Mutating a minibinder against dTDP-4-dehydrorhamnose 3,5-epimerase

The target was a bacterial dTDP-4-dehydrorhamnose 3,5-epimerase.

Target sequence: MQVEDLDGVLLFTPKVFGDERGFFYESWNQQKFLELLQIHGQKVTEFVQDNHSRSCCGVLRGLHYQLPPHAQGKLVRCVVGEILDVAVDIRCNSHTFGKSQTVVLSSQNHKQLWVPPGFAHGFLTLSENAEVLYKTTDFWSRDS

Starting binder sequence: MDTLRLELSANGNEASLDLNAEQVEKLKILLEEDEPFFDFDDDDEDDEEFSEIAFAIKAMLMQMRPQRPSDSDYFGVDPKTFLEIIKKIIR

The two are predicted to dock like this:
Amino acid sequence: MQVEDLDGVLLFTPKVFGDERGFFYESWNQQKFLELLQIHGQKVTEFVQDNHSRSCCGVLRGLHYQLPPHAQGKLVRCVVGEILDVAVDIRCNSHTFGKSQTVVLSSQNHKQLWVPPGFAHGFLTLSENAEVLYKTTDFWSRDS
Amino acid sequence: MDTLRLELSANGNEASLDLNAEQVEKLKILLEEDEPFFDFDDDDEDDEEFSEIAFAIKAMLMQMRPQRPSDSDYFGVDPKTFLEIIKKIIR
Repeated sequence: MQVEDLDGVLLFTPKVFGDERGFFYESWNQQKFLELLQIHGQKVTEFVQDNHSRSCCGVLRGLHYQLPPHAQGKLVRCVVGEILDVAVDIRCNSHTFGKSQTVVLSSQNHKQLWVPPGFAHGFLTLSENAEVLYKTTDFWSRDS
Repeated sequence: MDTLRLELSANGNEASLDLNAEQVEKLKILLEEDEPFFDFDDDDEDDEEFSEIAFAIKAMLMQMRPQRPSDSDYFGVDPKTFLEIIKKIIR
């Protein structure tokens, strides 16, 4: 597992095993993930929800965010097609407030993006269709 | 890319905007200006639709703002930041 720290957004590149007939890799391991978060100075938390979406080319889902105390961390992967994934720092006291990170996630590169709490998230579908799976650290809630 | 659908949600608010191919091209032109929301004075019909796209995006962003300024994190994504992101991802 390779990890790039992009101003608090973490880009994971798993080690993929396989050949022309197929592949295998560990797409999720809680213990390894939590250790990687700690190494990169992130607060440790647990995922509580998995989501699956399909979007066609030209659909931008986002930006999505929730303010504290309901701020969500998200781990995002693209299992069919290709997306441009976007995270924006909206932490009010951050020296990188307002800066964005964009990364291509695809079924071919197997990359995963960790979008910590305090970032807004969205993605643009680049392929004809894309299917995105993402885990969240809190349930979606209405601010009431 | 031919069409664009923007889907925003924050702080319990949701908004969406669908743009056809012609509107996407006009949005790209709008995004090349330094201050797109302030400089849409003009003399032709394309500028009226151009003004409507800019206004619609502003209206979406206003819907996303926190309802109470006293909340600990009452900064949303401001219009300039949102436009920079859109410019970055639709090019």

All structures and outcomes described here are computed predictions, and none has been tested by experiment.

The first step made L8I+N11D+T81M in the starting binder, which had no reliable pose from which to read contacts. The set was evaluated for its effect on binding, and the prediction was favorable, so it became the parent, the design on which further mutations were made. Binder D11 hydrogen bonded to the backbone of target Y65 and L67, and packed against Q66 and L67. Binder M81 lay on target V88, I90 and F97, a greasy patch suited to methionine, while binder I8 only grazed the target. No single mutation could be credited.

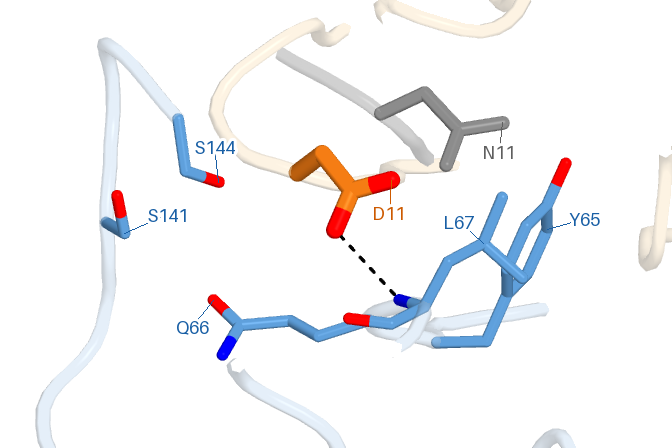
N11D beside target Y65, Q66 and L67, with the old side chain gray, the new one orange and target residues blue. The close-ups each come from a single predicted structure, whose polar contacts are dashed; the text counts only contacts that most of the models share.

The next step, I85A, shortened a helix residue that packed on target V86 and V88. Following this mutation, predicted binding was reduced. Alanine scarcely reached those valines, and although binder M81 and I89 gained contacts nearby, the patch apparently needed a larger hydrophobic side chain.

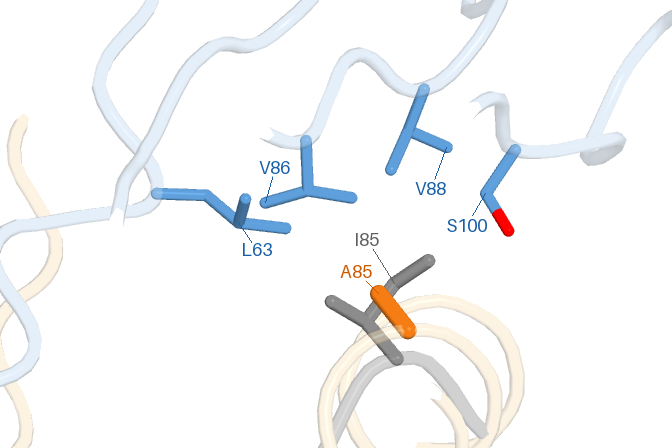
I85A with target L63, V86, V88 and S100.

In L4K+M64F+F75E, binder L4 had brushed target G58 and L124, M64 had made no lasting contact, and F75 had rested on target C92. The combination was expected to weaken binding greatly, and no reliable pose remained. New charges near nonpolar surface may have been costly, as may a bulkier residue within the binder's fold.

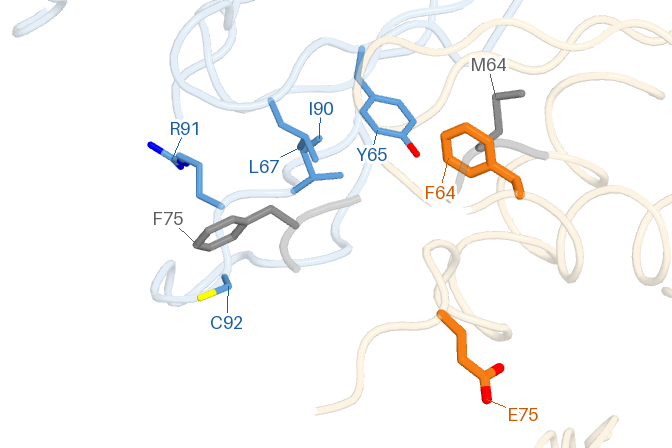
F75E and M64F overlaid on the parent's pose, near target Y65, I90 and C92.

E7N altered the binder's first strand, where E7 made backbone hydrogen bonds to target L60, G62 and L63 and a salt bridge to target R61. Carrying E7N, the design was predicted to bind far more weakly than the parent, and it had no dependable pose. Asparagine is shorter and uncharged, so loss of the salt bridge was a likely cause.

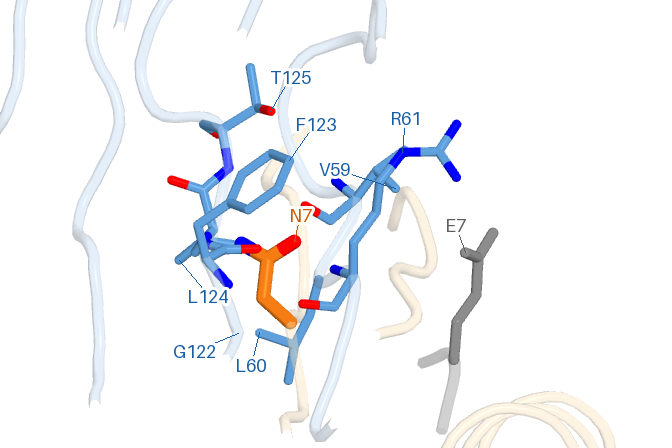
E7N overlaid on the parent's pose, near target V59, L60 and R61.

A10E+Q67M+F82L changed binder A10, which packed on target Y65, Q67, which had no persistent contact, and F82, which packed on target L63. The computed effect on binding was strongly unfavorable, and the model could not place the binder with confidence. A charge against the tyrosine ring or poorer coverage of the leucine could each have contributed.

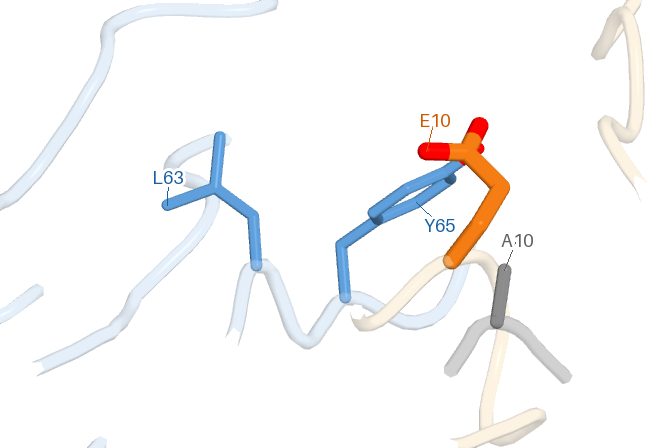
A10E overlaid on the parent's pose, with target L63 and Y65.

F82L appeared again in S9Y+V77D+F82L. Binder S9 had paired through its backbone with target L63 and Y65 and hydrogen bonded to H64, while binder V77 had packed on target L63 and Y65. Following these mutations, predicted binding fell sharply and no convincing pose was found. Tyrosine may have crowded the paired strands, and aspartate would suit the nonpolar contact poorly. F82L was never tested alone, so its share was unknown.

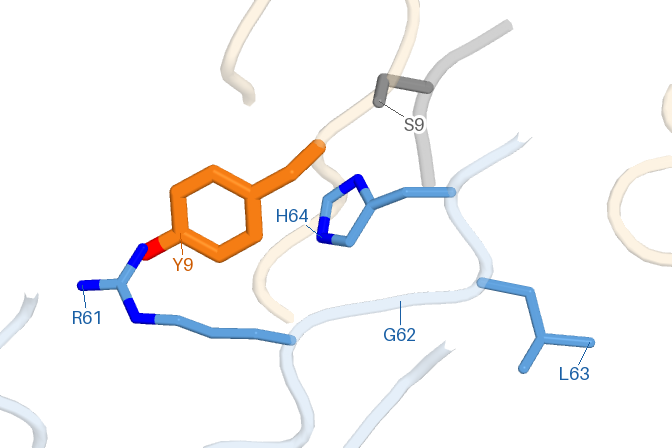
S9Y overlaid on the parent's pose, beside target R61, G62, L63 and H64.

The next step was S9G+G76P+I89L. Besides the strand residue S9, it changed binder G76, which grazed target Y65, L67 and I90, and binder I89, which packed on target L60 and L84. The set was expected to improve binding and became the parent. Binder G9 kept the backbone bonds without serine's bond to target H64, P76 packed on target Y65, and L89 additionally reached target V86 and L124. Elsewhere, binder P66 and Y74 gained packing while D11 and K88 lost some. Fuller hydrophobic contact and a stiffer loop were plausible reasons, though the mutations were not separated.

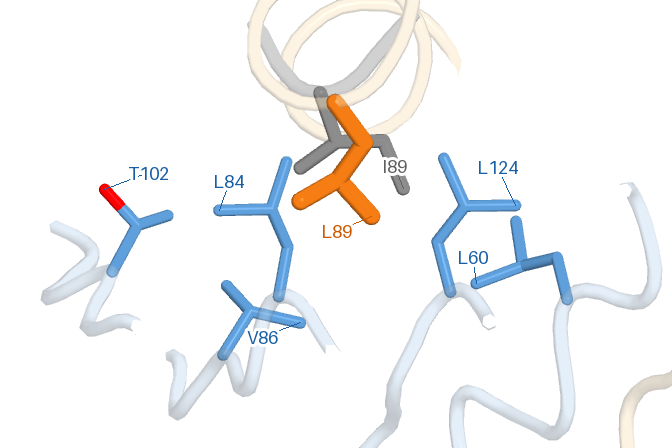
I89L among target L60, L84, V86, T102 and L124.

L6I exchanged a strand residue lying on target L60 for its isomer. Carrying it, the binder was predicted to be about as strong as the parent, which was retained. Isoleucine packed on the same leucine, suggesting that either shape could serve, despite small contact shifts elsewhere.

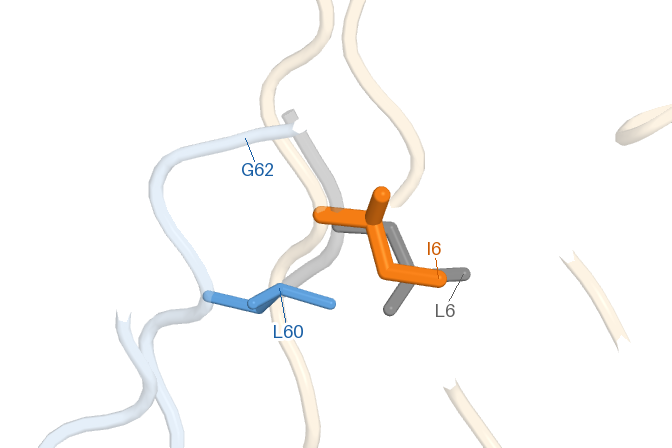
L6I with target L60 and G62.

In R5N+R68K+F75L, binder R5 had paired with the backbone of target G58 and L60 and packed on V59. Binder R68 had no stable contact, and F75 had bonded to the backbone of target I90 and packed on F97. The predicted effect on binding was unfavorable. Binder N5 kept its backbone bonds but lost target V59, K68 stayed free, and L75 kept the old contacts and added target C92. Losing arginine's long aliphatic stem against the valine was one possible explanation.

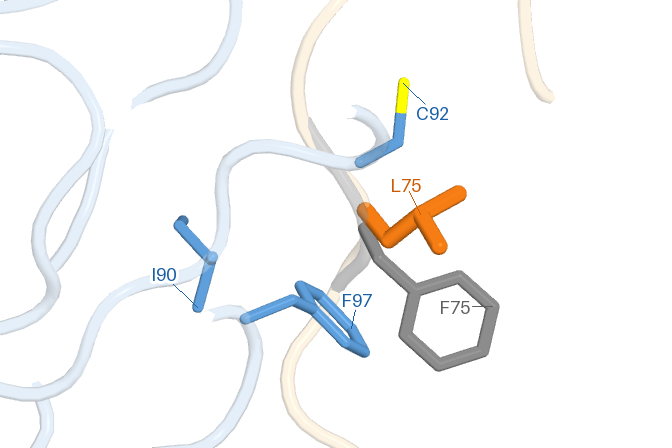
F75L with target I90, C92 and F97.

L6F+E7R+F75Y changed the binder residues that met target L60, R61 and F97, respectively. Following these mutations, modelled binding was greatly reduced, with no trustworthy pose. E7R would put a positive charge beside target R61, turning attraction into repulsion, although the two aromatic substitutions could also have interfered.

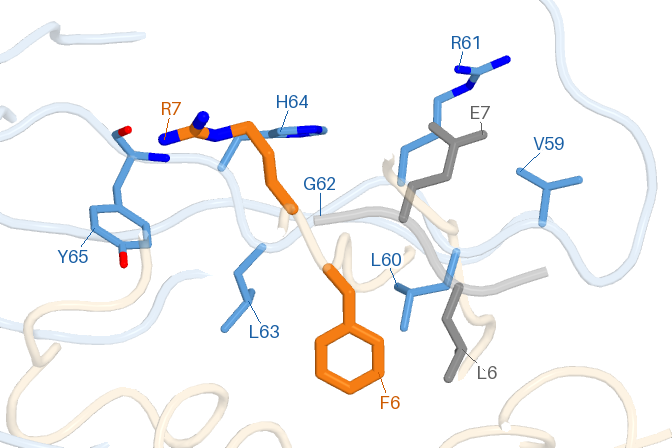
E7R and L6F overlaid on the parent's pose, along target V59 to Y65.

P79L replaced a proline in the binder's fourth helix that had no steady contact with the target. It was expected to leave binding essentially as it was, and was not kept. Leucine also stayed clear of the target, consistent with a position outside the interface.

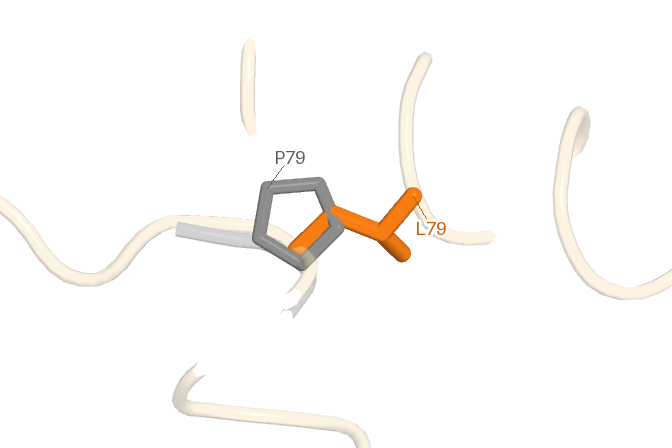
P79L, with no target residue close enough to be drawn.

G9H+S72M+D73L involved both strand and loop. Binder G9 had paired with target L63 and Y65, S72 had lightly touched target P68 and C92, and D73 had made a backbone hydrogen bond to target C92. The variant was probably a far weaker binder than the parent, and its pose was unresolved. As with S9Y, a ring at position 9 may have obstructed strand pairing, but both trials of that idea included other mutations.

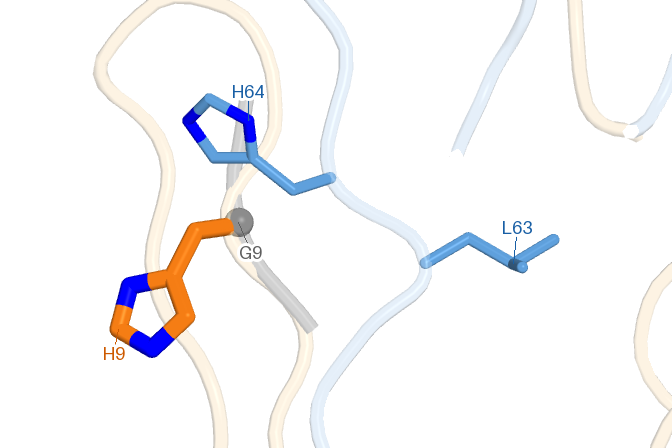
G9H beside target L63 and H64.

E14H+S72Y+P76W changed binder E14, which had no regular contact, S72 at the interface's edge, and P76, which packed on target Y65. The computed verdict on binding was strongly unfavorable. Binder H14 only skimmed target H64, Y72 found no steady partner, and W76 hardly met target Y65. Binder D73 lost its bond to target C92, and Y74 its contact with target A71, suggesting that the larger residues had disturbed the loop.

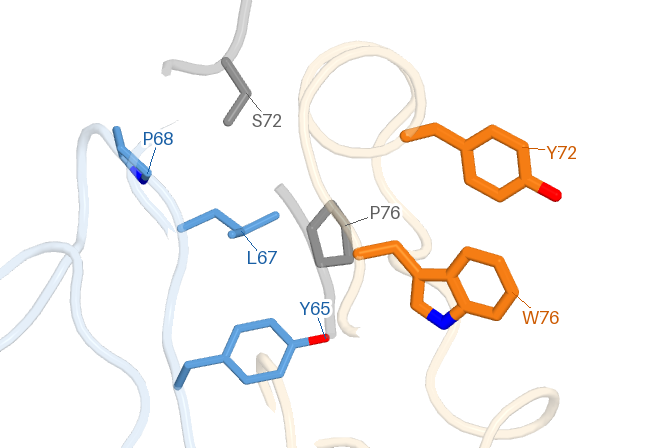
P76W and S72Y near target Y65, L67 and P68.

F75A removed the ring from the loop residue that bonded to target I90 and packed on F97. Following this mutation, predicted binding was about unaltered, and the parent stayed. Alanine kept both interactions, although binder Y74 lost a hydrogen bond to target G118. The ring therefore seemed dispensable, with the backbone probably doing much of the work here.

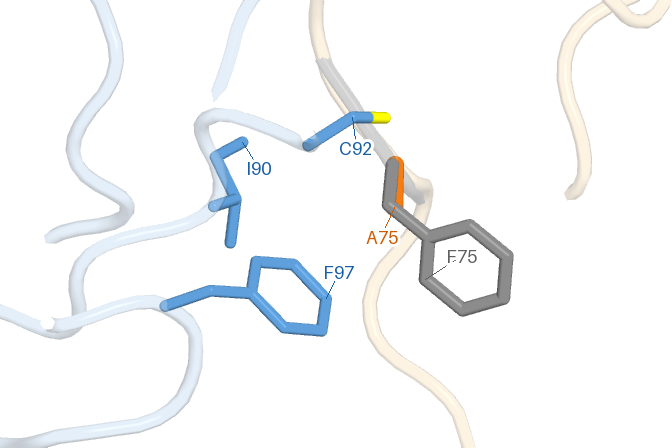
F75A with target I90, C92 and F97.

R68K+D73T+P76E altered binder R68, which was free of steady contact, D73, whose backbone bonded to target C92, and P76, which lay on target Y65. It was expected to weaken binding severely and yielded no credible pose. Replacing proline with a flexible, charged residue, or losing an aspartate that may shape the loop, could have been responsible.

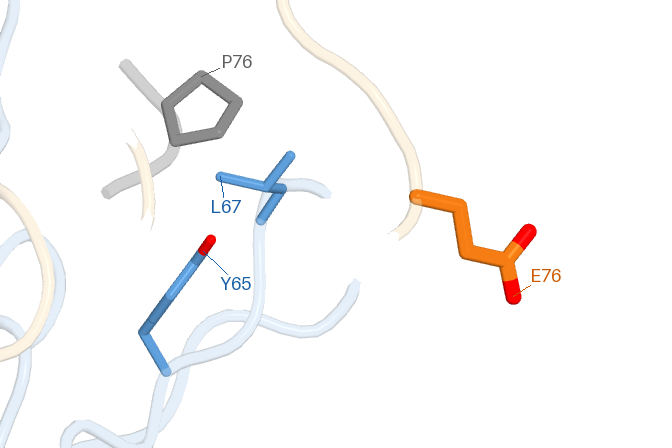
P76E overlaid on the parent's pose, near target Y65 and L67.

E7Y returned to the glutamate that formed a salt bridge with target R61. Carrying it, the binder was predicted to be much weaker than the parent. Tyrosine packed on target V59 and R61 and kept the backbone bond to L60. However, the salt bridge and the bond to target G62 disappeared, as did the bond from binder G9 to target Y65. Packing apparently could not replace a charge pair that helped hold the strands together.

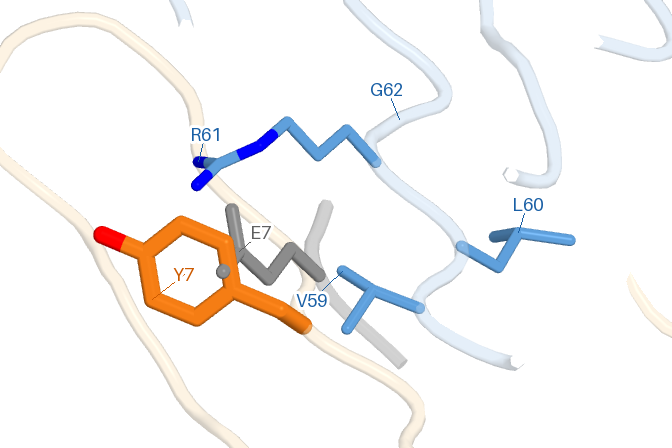
E7Y with target V59, L60, R61 and G62.

E7Q replaced the same partner of target R61 with an amide of nearly identical size. The predicted effect on binding was strongly unfavorable, and no reliable pose emerged. Because glutamine preserves length and can still hydrogen bond, this was the clearest evidence that the negative charge itself mattered.

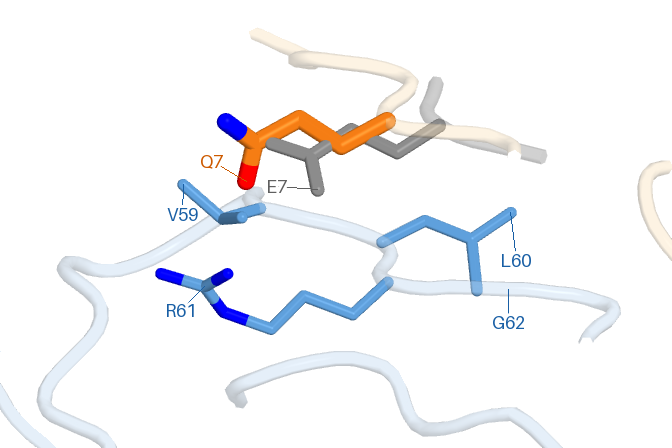
E7Q overlaid on the parent's pose, beside target V59, L60, R61 and G62.

In L4M+A10Y+D11T, binder L4 had grazed target G58 and L124, A10 had packed on target Y65, and D11 had bonded to the backbone of target Y65 and L67 while resting on Q66. Following these mutations, predicted binding was reduced. Binder M4 remained peripheral and Y10 still packed on target Y65, but T11 only brushed target Y65 and Q66. The lost hydrogen bonds at position 11 were the most visible candidate for the cause.

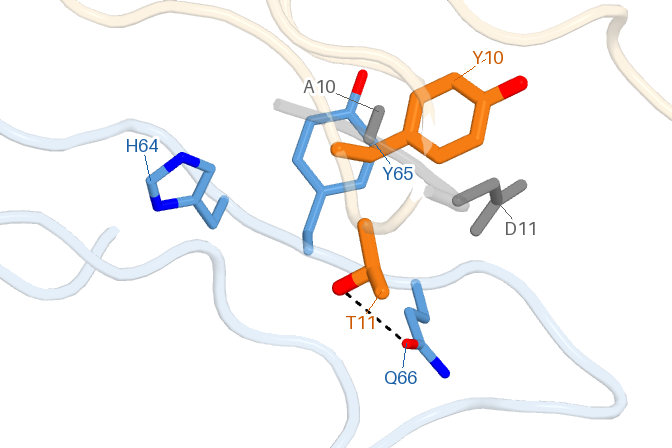
D11T and A10Y near target H64, Y65 and Q66, with the parent overlaid on the variant's pose.

L61V shortened a residue in the binder's third helix that made no sustained contact with the target. It was expected to improve binding greatly and was carried forward. Valine made no steady contact either. Binder D11 regained packing on target L67 and F75 gained target I90, while P66 lost target Y65 and L67. These shifts did not explain so large a gain, which may have come from repacking within the binder.

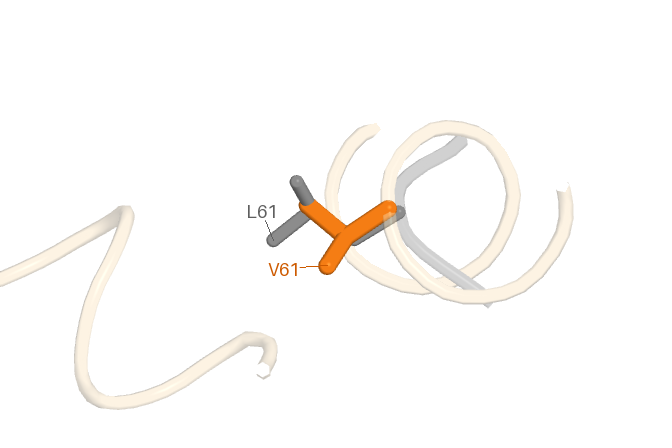
L61V, with no target residue near enough to be shown.

The best design thus carried L8I+S9G+N11D+L61V+G76P+T81M+I89L. It had a confidently modelled interface and was predicted to bind far better than the starting design.

Final binder sequence: MDTLRLEIGADGNEASLDLNAEQVEKLKILLEEDEPFFDFDDDDEDDEEFSEIAFAIKAMVMQMRPQRPSDSDYFPVDPKMFLEIIKKLIR

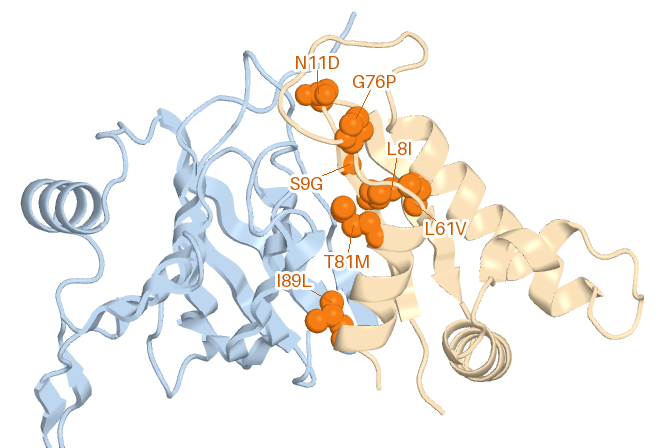
The final complex, with the target pale blue, the binder pale orange and side chains that differ from the start as orange spheres.

The predictions favored a binder whose residues 5 to 11 paired, backbone to backbone, with the target stretch from G58 to Y65. The clearest side chain requirement was glutamate at binder position 7, opposite target R61. The favored strand also had arginine at 5 against target V59, leucine or isoleucine at 6 against target L60, a small residue at 9, and aspartate at 11 near the backbone of target L67.

They also favored hydrophobic cover of the adjoining surface: binder M81 on target V88, I90 and F97, F82 on target L63, I85 on target L63, V86 and V88, and L89 on target L60, L84, V86 and L124. In the binder's loop, D73 and F75 made backbone bonds to target C92 and I90, Y74 nestled among target L67, P68, A71, I90, R91, P117 and G118, and P76 and V77 covered target Y65. Position 75 tolerated alanine, and valine was preferred to leucine at 61, away from the interface.

The changes most clearly to avoid, by these predictions, were removing the negative charge at binder position 7 and shrinking I85 to alanine. Rings at position 9, threonine at 11, and bulky or acidic replacements at 76 and 77 were also suspect, although they were seen only alongside other mutations.